# Designing a nanobody against a bacterial DUF1902 domain-containing protein

Target, a bacterial DUF1902 domain-containing protein: MKPLEFYVTAVWDAEAGVWVSESDIIGLHVEAASLDEFEAAAAELGPQLILENHITKRDLSQRSLSELIPWIKFHTPQRGGATAA

Starting nanobody, numbered sequentially along its chain: QVQLVESGGGLVQPGGSLRLSCAASGSSIRFNIMGWYRQAPGEQRESVASMFTNGLTNYADSVKGRFTISRDNAKNTVALQMNSLKPEDTAVYYCHAAKLRPNGLDEYWGQGTQVTVSS

Predicted structure:
Amino acid sequence: MKPLEFYVTAVWDAEAGVWVSESDIIGLHVEAASLDEFEAAAAELGPQLILENHITKRDLSQRSLSELIPWIKFHTPQRGGATAA
Amino acid sequence: QVQLVESGGGLVQPGGSLRLSCAASGSSIRFNIMGWYRQAPGEQRESVASMFTNGLTNYADSVKGRFTISRDNAKNTVALQMNSLKPEDTAVYYCHAAKLRPNGLDEYWGQGTQVTVSS
Repeated sequence: MKPLEFYVTAVWDAEAGVWVSESDIIGLHVEAASLDEFEAAAAELGPQLILENHITKRDLSQRSLSELIPWIKFHTPQRGGATAA
Repeated sequence: QVQLVESGGGLVQPGGSLRLSCAASGSSIRFNIMGWYRQAPGEQRESVASMFTNGLTNYADSVKGRFTISRDNAKNTVALQMNSLKPEDTAVYYCHAAKLRPNGLDEYWGQGTQVTVSS
């Protein structure tokens, strides 16, 4: 069984002056003034939304609890971008 | 931090019924995967029943149709209704709570309650 893998990207909205989320997690909508606030909100909401919107009966029957741990890759824009990986 | 306390165990004859209850304190169980595990002497602890936050349930094959997990978020409790009990169901039963986090999980265990099914 493969782990559940998702991404969350912080995209700067210059008109609103906030970071906004782009993600494959259904229902995840985060806006925050700083990247620290953005990541904290996404980390809190993401696993709950994955449980609610991405866990199927098949996943429940085929996966152990450790195999349900969501792997969430955060992509934040950085100058010269060494933070991912 | 969740603290879990089981109750409702005891001695019962084959074919009988018991209802286990698990009272949670410290925080709400609303966002936890709740479950019941059991361990017989000399055996590995095994999952009996679990319930996800969205109400989906999973049961061990050996208990399907006989056991029912339920939760009451307002009372912060989880229950296991056990019907048609067999000697093979004899074990210590543990309440379990899990909260998934990015790249990890938090788990909490009760102290356990003994269920003995004896003719």

All structures and binding effects described here, however plausible, were computed rather than measured.

## 1. L to I at position 100

The change from L to I at binder position 100 seemed to hurt predicted binding. L100, in the CDR3 loop, had nestled against the target's hydrophobic L51, L68 and I69. With isoleucine, no reliable model of the complex emerged. Isoleucine is the same size as leucine but branches closer to the backbone, which may have suited this site poorly.

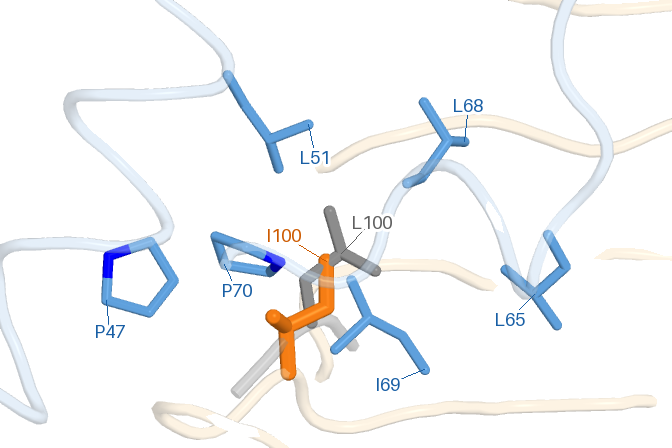
L to I at position 100 near target L51, L68 and I69, with the old side chain gray, the new one orange and target residues blue. Throughout, dashed lines are the polar contacts of just the one model drawn; the text goes by what most predictions agree on, which may be fewer bonds.

## 2. L to F at position 100

I'd call L to F at position 100 neutral for predicted binding. The ring kept target L68 but traded L51 and I69 for L65 and P70. Elsewhere, binder F31 lost target Q48, and binder A98 lost L65. The site apparently accepted a larger hydrophobic group by rearranging, with no net benefit. L100 stayed.

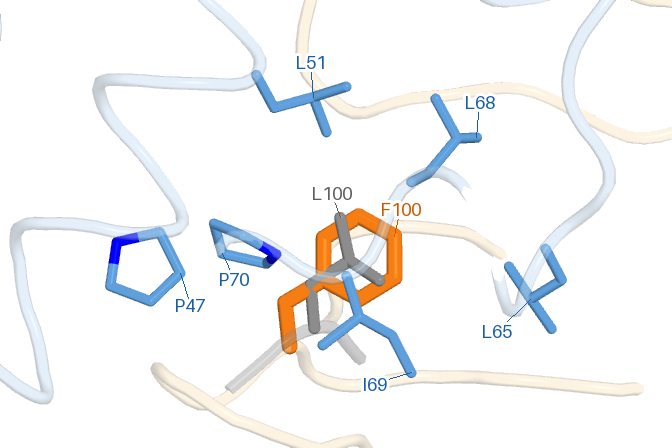
L to F at position 100, with target L51, L65, L68, I69 and P70.

## 3. N to P at position 103

When we introduced N to P at position 103 in CDR3, predicted binding held steady. N103 had rested against target W71 and made a backbone-to-backbone hydrogen bond with P70. Proline, which has no backbone NH, lost both and only grazed I69.

The neighbors shifted too. Binder P102 exchanged target A43 and I72 for I69 and P70, binder L100 lost L68, and binder N54 reached E52. The new contacts may have offset the losses, but the change was not kept.

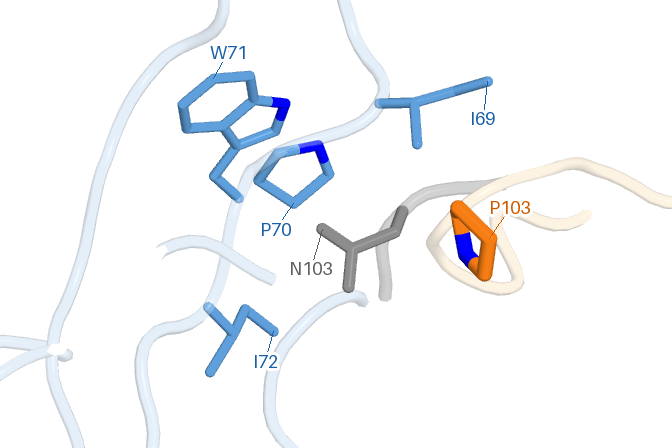
N to P at position 103, with target I69, P70, W71 and I72.

## 4. F to Y at position 31

For the variant with F to Y at position 31, predicted binding was essentially unchanged. Both rings lay against target Q48 from CDR1, and binder I33 gained a contact with L65. The added hydroxyl found no evident partner, so it probably contributed little. F31 remained.

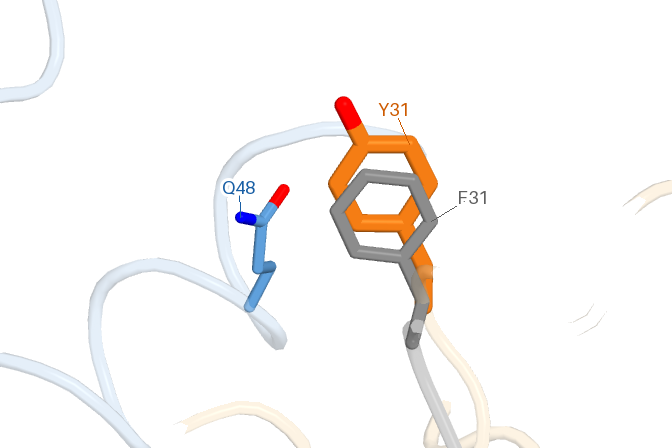
F to Y at position 31, with target Q48.

## 5. L to F at position 105

The change from L to F at position 105 appeared to weaken modelled binding. L105, in CDR3, had sat against target L65 and I69, a natural match between aliphatic side chains. The variant could not be placed on the target with confidence, so its contacts were unknown. A broad, rigid ring may have fitted less well than leucine.

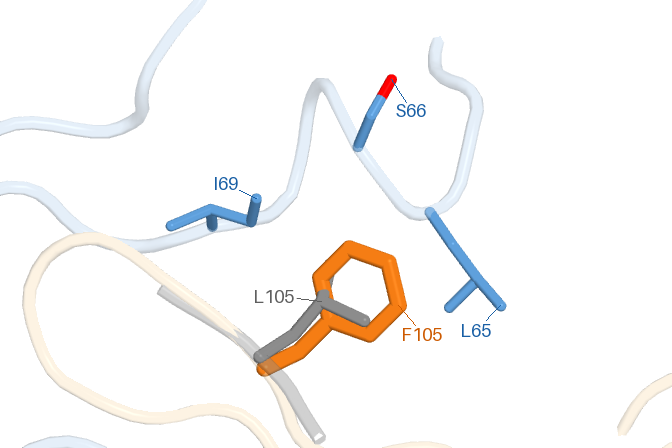
L to F at position 105, with target L65, S66 and I69.

## 6. R to K at position 101

I'd call R to K at position 101 a draw for predicted binding. Both CDR3 side chains merely brushed target P47, I69 and P70. With the positive charge preserved and no close contact at stake, there was probably little to distinguish them. The starting sequence remained the best design so far.

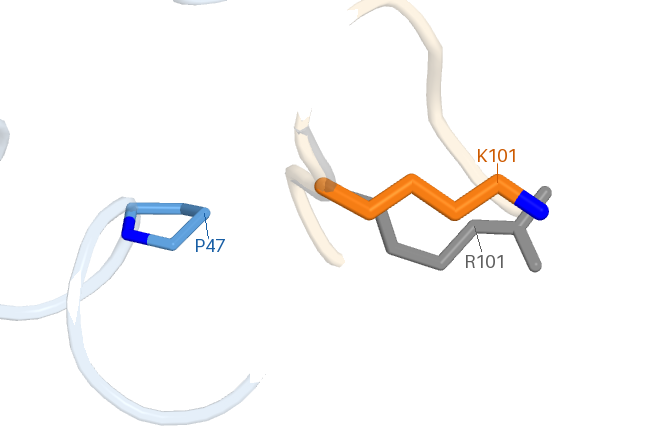
R to K at position 101, with target P47.

## 7. N to Y at position 103

When we introduced N to Y at position 103, we saw tighter predicted binding. Tyrosine preserved the backbone hydrogen bond with target P70 and the contact with W71. It also leaned on I72 and hydrogen-bonded to that residue's backbone, while binder I33 picked up L65.

Target W71 and I72 belong to a strand, which offers both hydrophobic side chains and polar backbone groups. Tyrosine plausibly fitted well enough to use both. This variant became the best design so far.

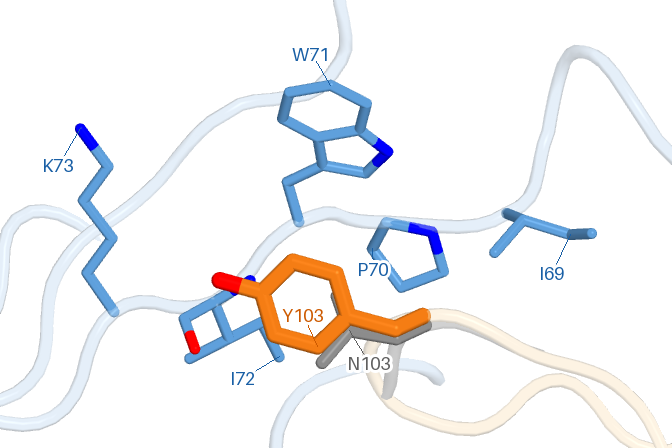
N to Y at position 103, with target P70, W71 and I72.

## 8. G to S at position 104

For the variant with G to S at position 104, predicted binding improved. Direct contacts did not explain it, since both residues only skimmed target I69. However, binder R101 now formed a salt bridge with target E44. Serine allows fewer backbone conformations than glycine, so it may have steadied CDR3 in a shape that favored this pairing. The best design so far now carried Y103 and S104.

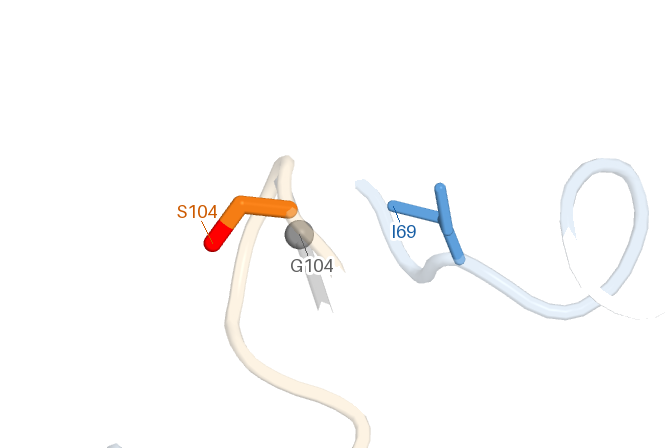
G to S at position 104, with target I69.

## 9. P to Y at position 102

The change from P to Y at position 102 seemed to hurt predicted binding severely. P102, in CDR3, had tucked against target A43 and P47 on a helix and I72 on the strand. The tyrosine variant gave no trustworthy bound structure. A large ring may have crowded this spot, and removing proline may also have loosened the loop.

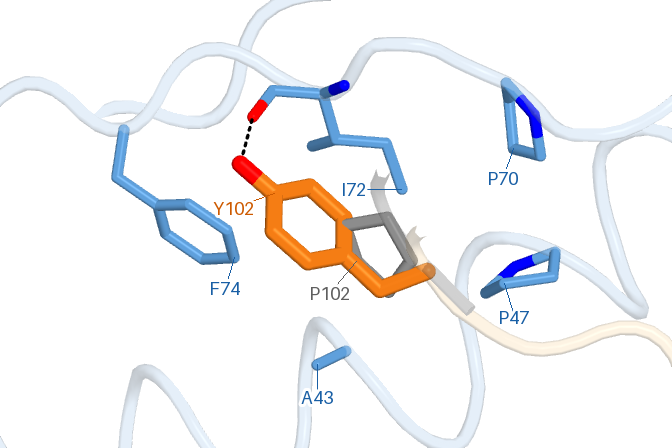
P to Y at position 102, with target A43, P47 and I72.

## 10. P to A at position 102

I'd call P to A at position 102 a loser for predicted binding, though less so than tyrosine. Alanine retained target I72 but no longer reached A43 or P47, and binder L56 lost its contact with K57. Because a smaller residue also fell short, crowding could not be the whole story at this position. Proline probably supplied both the fit and the backbone restraint, and it stayed.

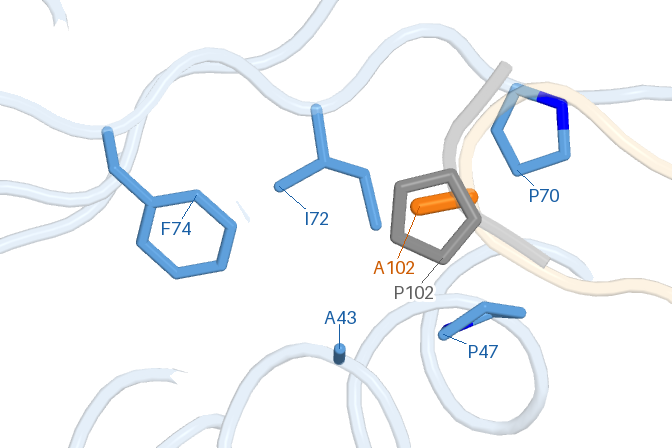
P to A at position 102, with target A43, P47 and I72.

## 11. L to Y at position 105

With L to Y at position 105, we saw looser predicted binding. Tyrosine kept target L65 and I69 and added S66, but the surrounding interface suffered. Binder L100 traded I69 for P70, binder I33 lost L65, and the salt bridge from binder R101 to target E44 disappeared. Together with the phenylalanine result, this suggested that an aromatic ring here disturbed how the loop sat on the target. L105 was retained.

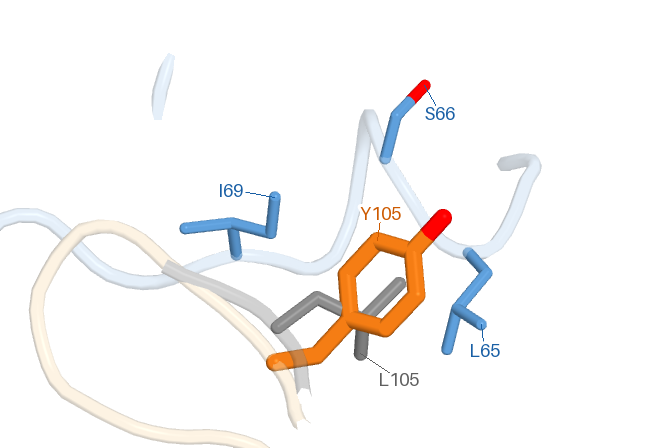
L to Y at position 105, with target L65, S66 and I69.

## 12. L to D at position 56

For the variant with L to D at position 56, predicted binding stayed about level. In CDR2, L56 had touched target K57 and L60, whereas aspartate kept only K57. A negative charge near lysine might have compensated for the lost hydrophobic contact, although no salt bridge appeared. The change was not carried forward.

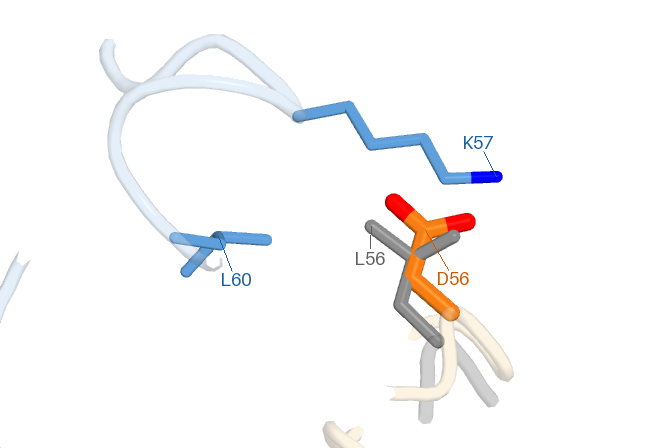
L to D at position 56, with target K57 and L60.

## 13. T to L at position 53

The change from T to L at position 53 seemed to do nothing for predicted binding. T53, in CDR2, had hardly reached target L51, while the longer leucine settled against both Q48 and L51. That extra contact with the helix brought no clear benefit, for reasons the contacts did not reveal. T53 stayed.

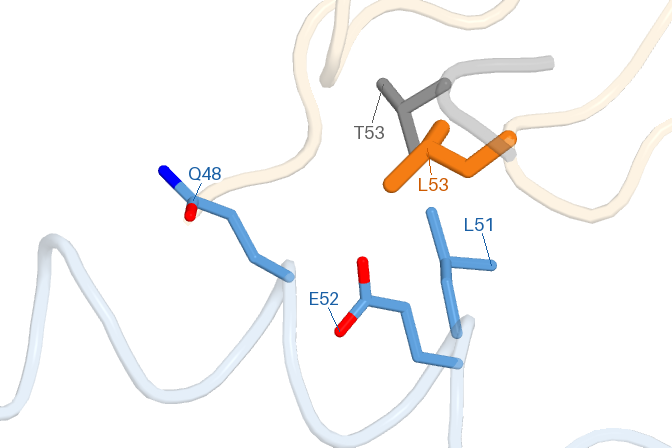
T to L at position 53, with target Q48 and L51.

## 14. Y to W at position 103

I'd call Y to W at position 103 a setback for predicted binding. Tryptophan maintained the hydrogen bonds to the backbones of target P70 and I72, still lay against W71 and I72, and even reached K73. The contacts therefore did not account for the decline. Perhaps the larger ring fitted the strand less comfortably. Y103 was kept.

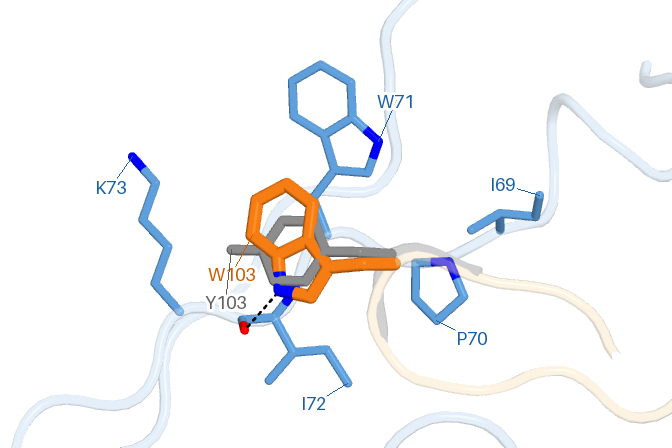
Y to W at position 103, with target P70, W71, I72 and K73.

## 15. F to N at position 31

When we introduced F to N at position 31, predicted binding barely moved. The small, polar asparagine made only glancing contact with target Q48, where the ring had rested. Since neither adding a hydroxyl nor removing the ring mattered much, this CDR1 contact was probably peripheral. F31 again remained.

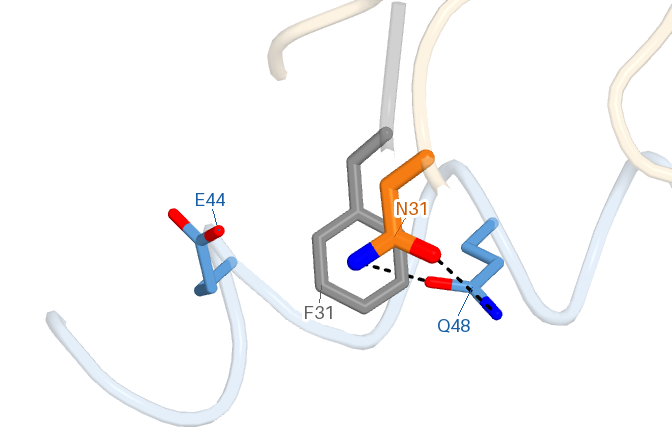
F to N at position 31, with target E44 and Q48.

## 16. F to Y at position 52

For the variant with F to Y at position 52, predicted binding was much the same. F52, in CDR2, had bridged target L60 and L68. Tyrosine stayed against L60 and hydrogen-bonded to its backbone, but lost L68. The polar gain may have balanced the hydrophobic loss, and the change was not adopted.

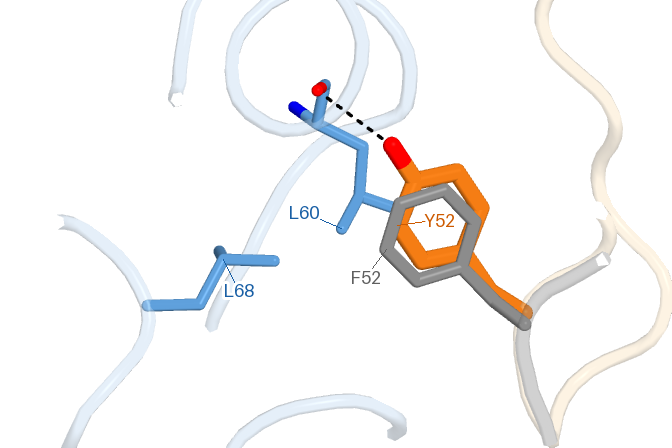
F to Y at position 52, with target L60 and L68.

## What this target wants from a binder

The best design overall carried two changes, N to Y at position 103 and G to S at position 104. Its predicted binding was far better than that of the starting nanobody, although confidence in the modelled interface was only moderate.

Final sequence: QVQLVESGGGLVQPGGSLRLSCAASGSSIRFNIMGWYRQAPGEQRESVASMFTNGLTNYADSVKGRFTISRDNAKNTVALQMNSLKPEDTAVYYCHAAKLRPYSLDEYWGQGTQVTVSS

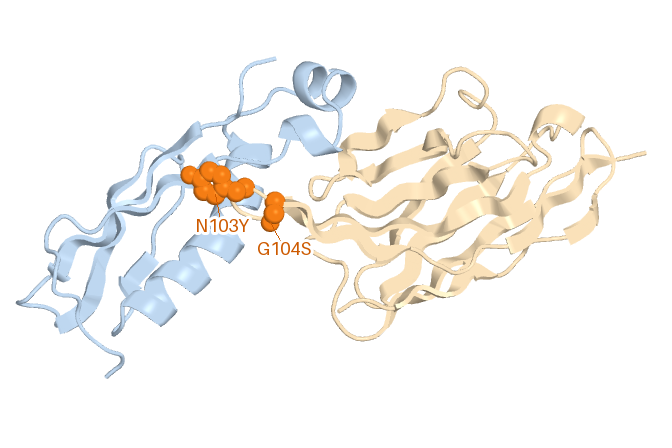
The final complex, with the target pale blue, the binder pale orange and the side chains that differ from the start as orange spheres.

The predictions favored an interface carried by CDR3 on a largely hydrophobic surface. They favored leucine at binder position 100 against target L51, L68 and I69, with phenylalanine tolerated. They also favored proline at 102 against A43, P47 and I72, and leucine at 105 against L65 and I69.

Tyrosine did best at binder position 103, combining side-chain contact with hydrogen bonds to the target backbone at P70 and I72. Serine was preferred to glycine at 104, probably for its effect on loop shape. In the final model, binder K99 and R101 both formed salt bridges with target E44, though the need for those positive charges was untested.

Binder positions 31, 52, 53 and 56, in CDR1 and CDR2, accepted the changes tried without clear gain. The predictions argued against isoleucine at 100, alanine and especially tyrosine at 102, tryptophan at 103, and aromatic rings at 105. Overall, they favored side chains that preserved the fit of CDR3 over those that simply touched more of the target.